A tyrosine on one of the target's helices offered a binder two kinds of chemistry, an aromatic face and a hydroxyl group. It belonged to a TonB C-terminal domain-containing protein from Lewinellaceae, and the binder was a nanobody. All structures and binding effects described here were computed, and none was measured in a laboratory.

Target sequence: MRSLFYVLFTFFIASLSLFGQTDPILEEVDQMPLYKAVCGDGEDPKFCADRAMLQYVYSSIVYPKQAVAKEAEGMVVISFVVEKNGMISNPTIYRDQVGYGAGEEVLRIVRAMNDNNPSWKPGIHEGKPVRVEYKLPVKFKLS

Starting nanobody: EVQLVESGGGVVQPGGSLRLSCVASRITGRLISMAWYRQTPGNQRDWLATIFYVGVTMYADSVKGRFTVSRDNAKNTVYLQMNSLRPEDTALYYCRDEVNDYWGQGTLVTVSS

Structure prediction before any mutation:
């Protein structure tokens, strides 16, 4: 009983220490995360991945009704972390120049990337999977 | 952090052509979305063209068909080819990293006969 309470007390202190030892989120790595895609033979995997990611995003977007009514255009940027296992975490609106629900619409699409299996190959730094911050731009243009 | 440097501006006659370059340095990732803007005195910066890392392009109606944006990802450079130039194209031209909201210093284009 006394050793268990001592362990819980040290766990509380160790929690503060472990908090300072959480894996960092990197922005610049040897190999950036890649959206998973089926690529052609000899195709550049980075180009193929980015094309597939953009196809998913733009095919999924619904231009918000209020944004159309206000003729609101501009850039939305969603920031998220690609985790070591290829899942995403902490999706947030980094920039929303459009308003009227546009940021939330892109946020919905990004969150859906986790629905089945990891949608990303993780970033690699010094031969190891690492946590990487990714910024996804989406341009809203009425044509 | 990211530095954008435009070049290639100058004086050209109406109907002429000019190619602008924007070189990026101190990059902390991919230049996912790069754009060209222009500004005349007393006015807001006008968007002209956007190019994504994968080469997809978008143009303002005012320059569509005359201007072509392209990029060389290996050199971290974005280009604006301007053809059939008109006096109303006279402006200060800016490169922008649309994701991180960095601007270059601008390069002056003057179209004058």
């Amino acid at each position: 009983m006394r050793s268990l309470f001592y362990v819980l007390f040290t766990f509380f202190i160790a929690s503060l220490s472990l908090f300072g030892q959480t894996d960092p989120i990197l922005e610049e790595v040897d190999q950036m995360p890649l959206y998973k895609a089926v690529c052609g033979d000899g195709e550049d995997p980075k180009f193929c991945a980015d094309r597939a990611m953009l196809q998913y995003v733009y095919s999924s977007i619904v231009y918000p009704k209020q944004a159309v009514a206000k003729e609101a255009e501009g850039m939305v940027v969603i920031s998220f972390v690609v985790e070591k296992n290829g899942m995403i975490s902490n999706p947030t609106i980094y920039r929303d120049q459009v308003g009227y629900g546009a940021g939330e619409e892109v946020l919905r699409i990004v969150r859906a990337m986790n629905d089945n299996n990891p949608s990303w190959k993780p970033g690699i730094h010094e031969g190891k999977p690492v946590r990487v911050e990714y910024k996804l731009p989406v341009k809203f243009k009425l044509s | 952090e990211v530095q954008l440097v435009e070049s290639g501006g100058g004086v050209v006659q109406p109907g002429g052509s000019l190619r602008l370059s924007c070189v990026a340095s101190r990059i902390t990732g991919r230049l996912i979305s790069m754009a060209w803007y222009r500004q005349t005195p007393g006015n807001q910066r006008d968007w002209l063209a956007t190019i994504f890392y994968v080469g997809v392009t978008m143009y303002a109606d005012s320059v569509k068909g005359r201007f072509t944006v392209s990029r060389d990802n290996a050199k971290n450079t974005v280009y604006l080819q301007m053809n059939s130039l008109r006096p109303e194209d006279t402006a200060l031209y800016y490169c922008r990293d649309e994701v991180n909201d960095y601007w270059g210093q601008g390069t002056l284009v003057t179209v004058s006969s």

Numbering runs sequentially along each chain, without an antibody scheme. Substitutions always refer to the binder, and the starting nanobody was the current lead at the outset.

The first mutant carried M58T in CDR2, where methionine had no stable target contact. With this substitution applied, predicted binding went down. The mutant could not be placed reliably, so contacts offered no explanation.

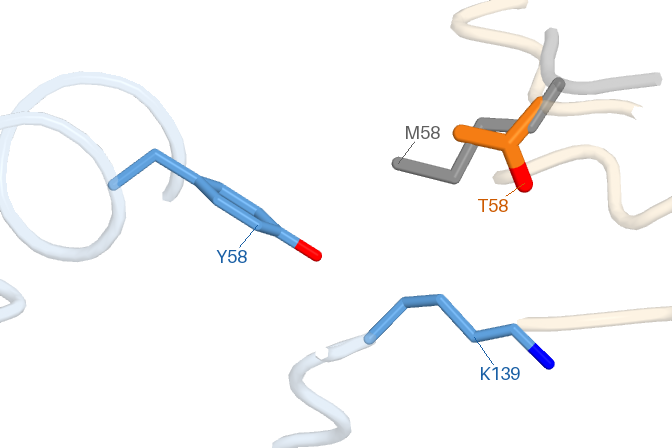
M58T near target Y58 and K139, with the old side chain gray, the new one orange and target residues blue. In every panel, a dashed line is a polar contact in that particular model; a bond that most other predictions lack is treated as absent in the text.

The next mutant combined I32A, F52A and N100G, trimming a side chain in each CDR. Of the three, only F52 had reached the target, grazing its helical Y58. The binding outlook was likely negative. No dependable pose emerged to show which truncation mattered.

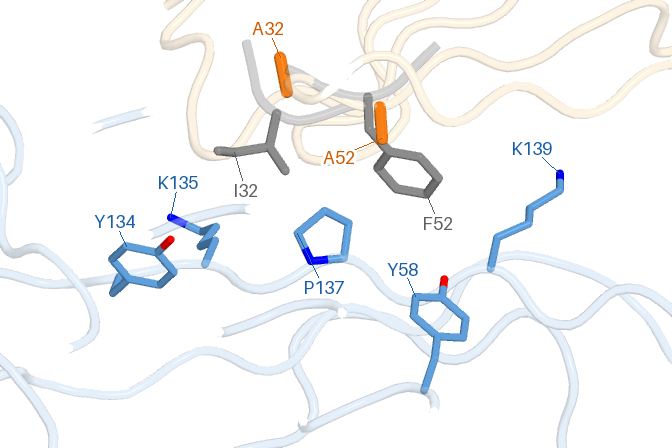
F52A and I32A near target Y58, Y134, P137 and K139.

I27L, Y53I and R96K also spanned the three CDRs, at positions with no lasting contact. The model indicated impaired binding. Although two substitutions were conservative, the binder's placement was uncertain and the cause unclear.

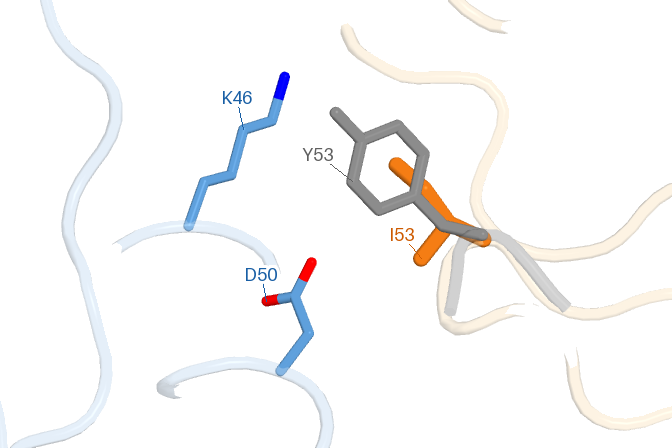
Y53I overlaid on the earlier pose, near target K46 and D50.

R30N, Y53G and D101S removed two charges and a ring, none steadily engaged with the target. The target was predicted to find this mutant a looser partner. Again, no trustworthy pose was available to interpret.

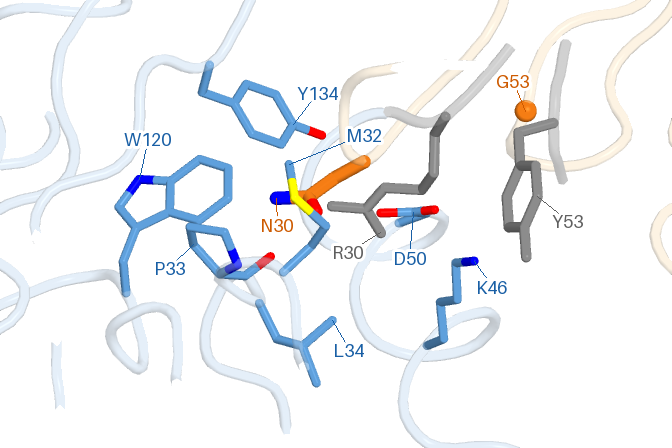
R30N and Y53G overlaid on the earlier pose, near target M32, K46 and D50.

F52Q and R96H replaced the ring that grazed target Y58 and an unengaged CDR3 arginine. Computed binding came out about equal to the current lead's, and the mutant was not kept. In a shifted pose, Q52 brushed target L54 and Y58, H96 brushed target R95, and binder D101 gained a salt bridge to R95. These mostly faint contacts apparently added little.

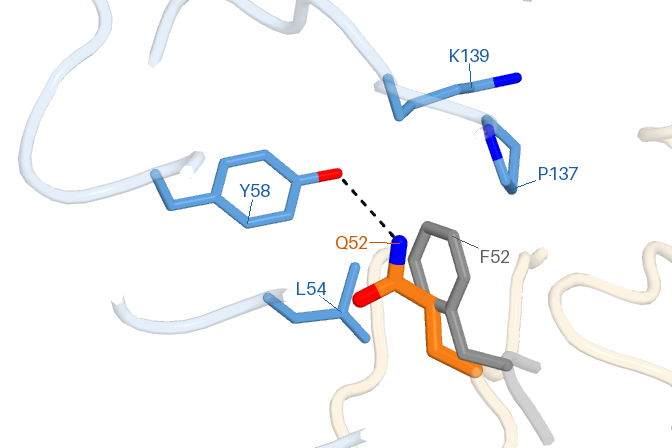
F52Q near target L54, Y58, P137 and K139.

R30N, F52W and Y53M came next, with only the old F52 having touched the target, lightly at Y58. With these applied, predicted binding fell. The mutant had a larger ring at position 52 but no credible pose to explain the loss.

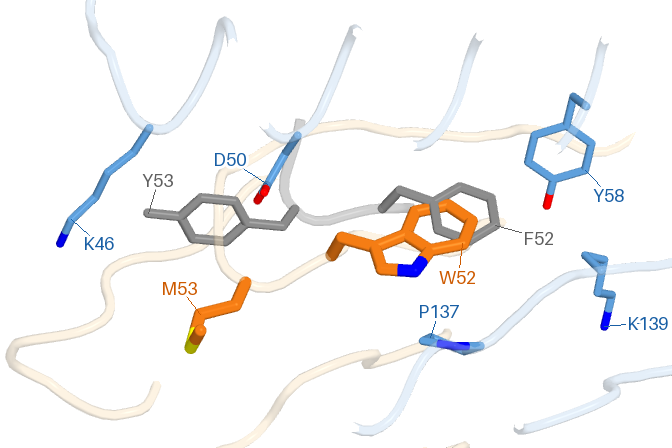
F52W and Y53M near target K46, D50, Y58 and K139.

R30M, F52L and E98G altered the same ring and two charged residues without stable partners. The predicted outlook was strongly negative. Glycine could have loosened CDR3, but with no reliable pose that remained a guess.

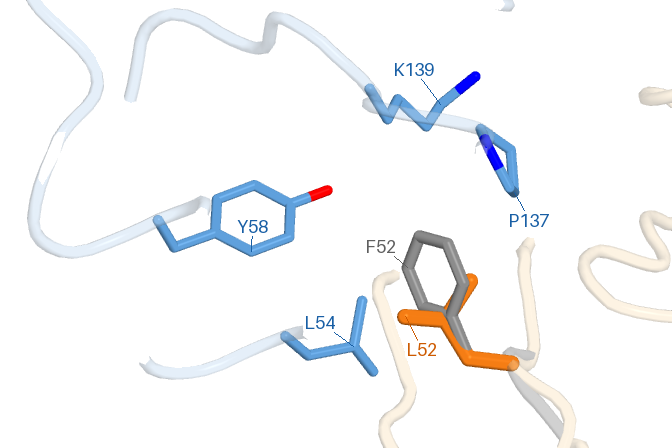
F52L overlaid on the earlier pose, near target L54, Y58 and K139.

R30S, Y53R and V99I changed one unengaged residue in each CDR. The model returned impaired binding. The complex was too uncertain to reveal why.

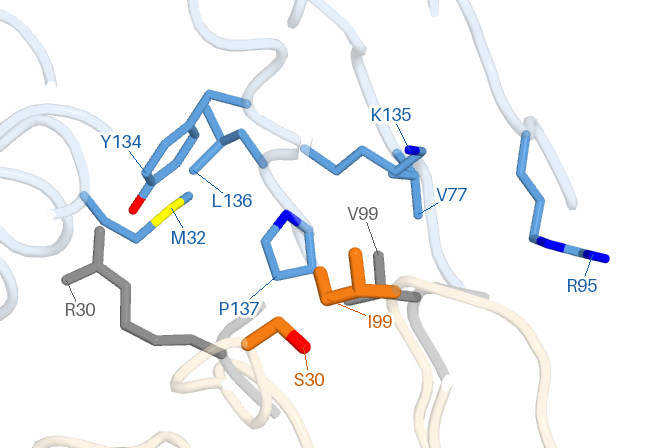
V99I and R30S near target M32, V77, K135 and P137.

T50K in CDR2 and E98G in CDR3 made the binder more positive at two positions lacking steady contacts. The target was expected to find it a far looser partner. No convincing pose formed. Both mutants carrying E98G had now fared very poorly, though neither tested it alone.

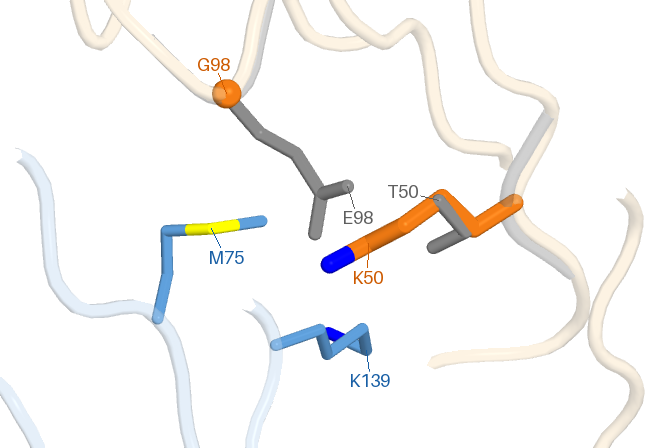
E98G and T50K overlaid on the earlier pose, near target M75 and K139.

G29N and R30N changed neighbouring CDR1 residues, neither in steady contact. Computed binding came out far stronger, and this mutant became the current lead. The pose shifted, with N29 resting against target M32 and N30 making a backbone hydrogen bond with target K46. In CDR2, F52 met target K139, while Y53 lay against target F47 and hydrogen-bonded to D44. Replacing a flexible glycine may have steadied CDR1 and helped seat CDR2, although neither substitution was tested alone.

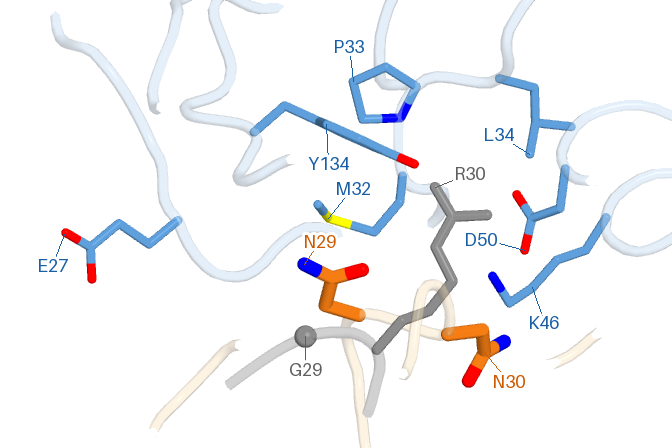
R30N and G29N near target E27, M32, K46 and D50.

N30R, Y59D and V99T followed. N30 had made the backbone bond with target K46, Y59 had skimmed target K141, and V99 had rested on the strand residues K135 and P137. With these applied, predicted binding went up, giving a new current lead. The restored R30 leaned on K46, D59 still only skimmed K141, and T99, similar in shape to valine, kept both partners. Binder Y53 lost its bond to target D44, so the contacts did not readily explain the gain.

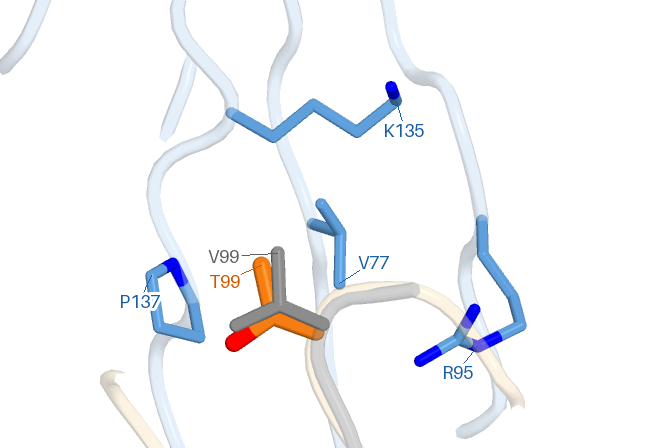
V99T near target V77, R95, K135 and P137.

T28K changed a CDR1 threonine that had hydrogen-bonded to E28 in a target loop. The binding outlook was likely positive, and the mutant became the current lead. K28 lay along E28, binder N29 gained a hydrogen bond to the backbone of target E27, and binder R30 reached target D50. A long, positive side chain probably suited this acidic loop, even without a salt bridge.

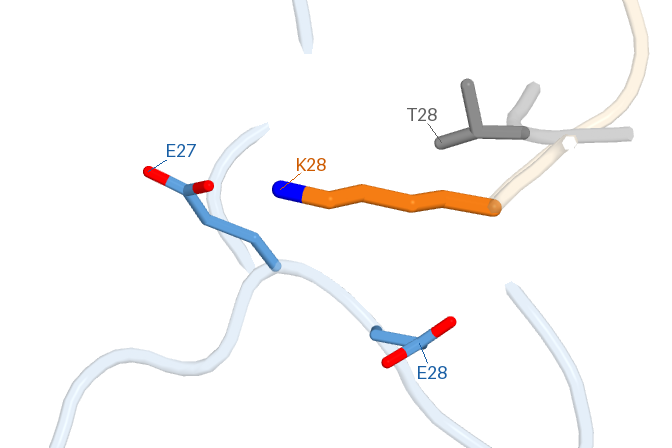
T28K beside target E27 and E28.

Y53N and D59Y both fell in CDR2. In the current lead, Y53 again bonded to target D44 and rested against K46 and F47, while D59 skimmed target K141. The model indicated severely impaired binding. The binder adopted another pose, with N53 merely brushing target Y58 and S143, and Y59 brushing target F47. Asparagine plausibly lacked tyrosine's reach and flat surface, though D59Y may have contributed.

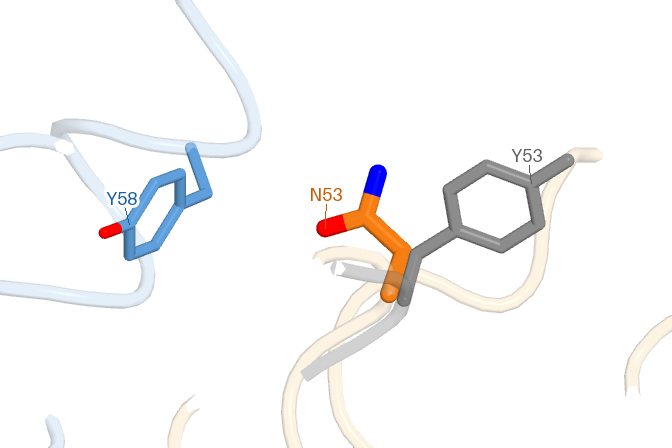
Y53N near target Y58, with the old binder overlaid on the new pose.

T99Q lengthened a CDR3 residue that had nestled against target K135 and P137 and made a backbone hydrogen bond with target R95. The target was predicted to find this a much looser partner. The binder sat differently, with Q99 only grazing target S59. Since valine and threonine had both fitted here, the site probably preferred a compact, branched side chain.

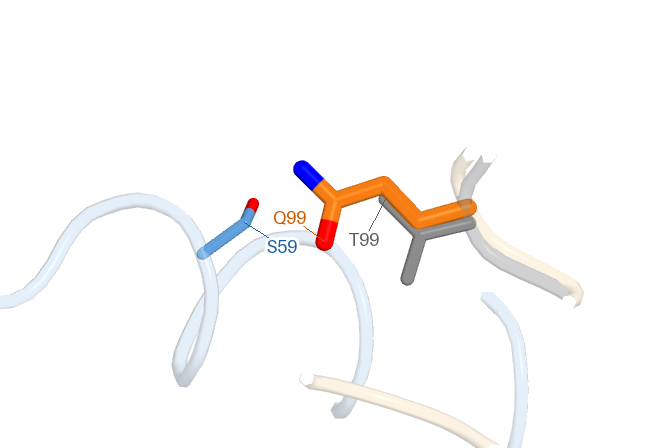
T99Q near target S59, with the old binder overlaid on the new pose.

K28M and E98A removed two charges. K28 had lain along target E28, while E98 had contacted target M75, made a backbone bond with R95 and formed a salt bridge with K139. Computed binding came out far weaker than the current lead's. No reliable pose remained, perhaps because neither replacement could complement its charged neighbour.

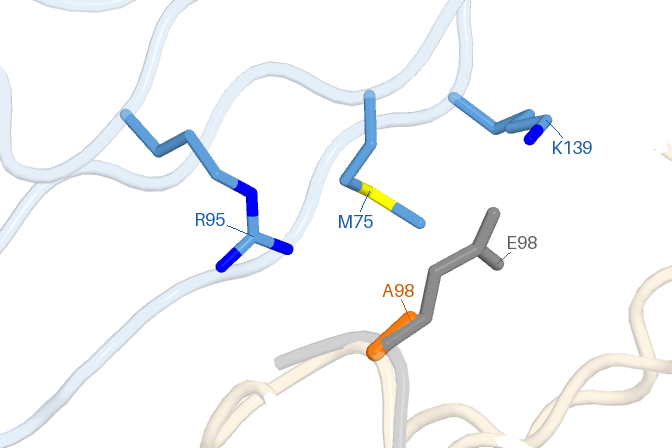
E98A overlaid on the earlier pose, near target M75, R95 and K139.

K28R exchanged the lysine lying along target E28 for another basic residue. With it applied, predicted binding stayed about flat, and lysine was retained. R28 kept the contact and added a salt bridge to E28, but binder D101 lost contact with target R95. The two effects may have cancelled.

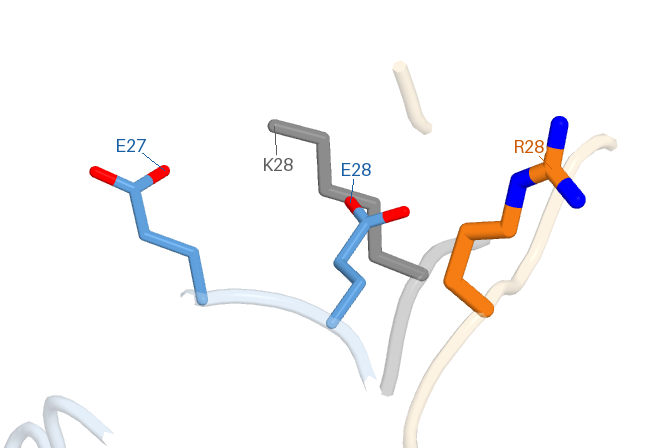
K28R beside target E27 and E28.

S33L and Y53L introduced leucines where CDR1 serine had touched target P137 and CDR2 tyrosine had engaged target D44, K46 and F47. The predicted outlook was strongly negative. The binder could not be placed with any certainty. Leucine might have crowded P137, and at position 53 it offered no hydroxyl for D44.

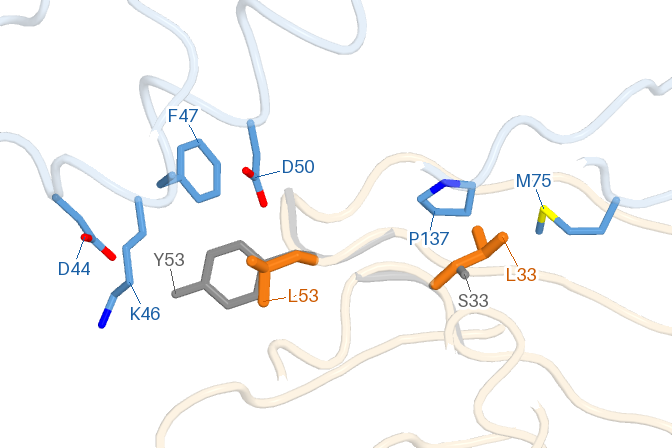
Y53L and S33L overlaid on the earlier pose, near target D44, F47 and P137.

F52I, R96Q and E98M were made together. F52 had rested against target L54 and K139, R96 had sat near the like-charged target R95, and E98 had engaged target M75, R95 and K139. The model returned severely impaired binding. No dependable pose emerged, and any relief of repulsion was perhaps outweighed by losing the ring and the salt bridge.

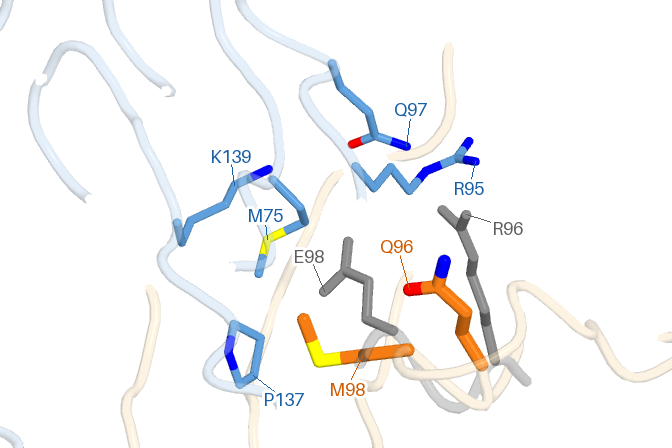
E98M and R96Q near target M75, R95 and K139.

The best design overall carried T28K, G29N, Y59D and V99T, with R30 restored. It had a confidently modelled interface and far better predicted binding than the start.

Final nanobody: EVQLVESGGGVVQPGGSLRLSCVASRIKNRLISMAWYRQTPGNQRDWLATIFYVGVTMDADSVKGRFTVSRDNAKNTVYLQMNSLRPEDTALYYCRDETNDYWGQGTLVTVSS

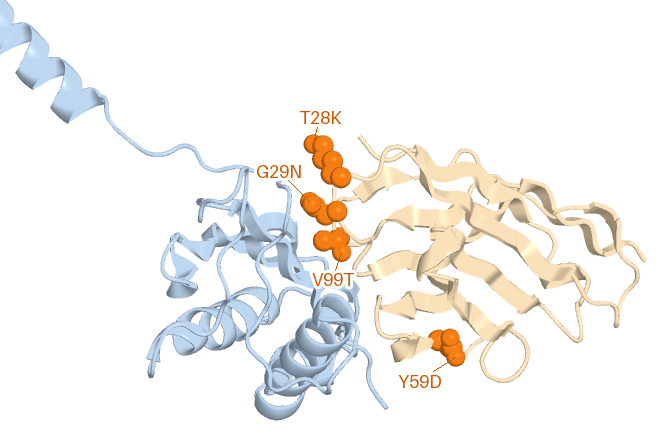
The final complex, with the target pale blue, the binder pale orange and side chains differing from the start as orange spheres.

For this target, the predictions favored a CDR1 with a long, basic residue at 28 beside target E28, and asparagine at 29 against target E27 and M32. Binder R30 ended in a salt bridge with target D50, while I32 and the small S33 covered target P137. In CDR2, the favored design offered F52 to target L54 and K139, and Y53 to target D44, K46 and F47. Binder V54 and M58 added helix contacts, and framework W47 and D61 met target K141.

In CDR3, the predictions favored glutamate at 98 to pair with target K139, and a compact, branched residue at 99 against target K135 and P137. They disfavored glutamine at 99, and every mutant lacking Y53 or E98 fared worse, although those two were only ever replaced alongside other substitutions.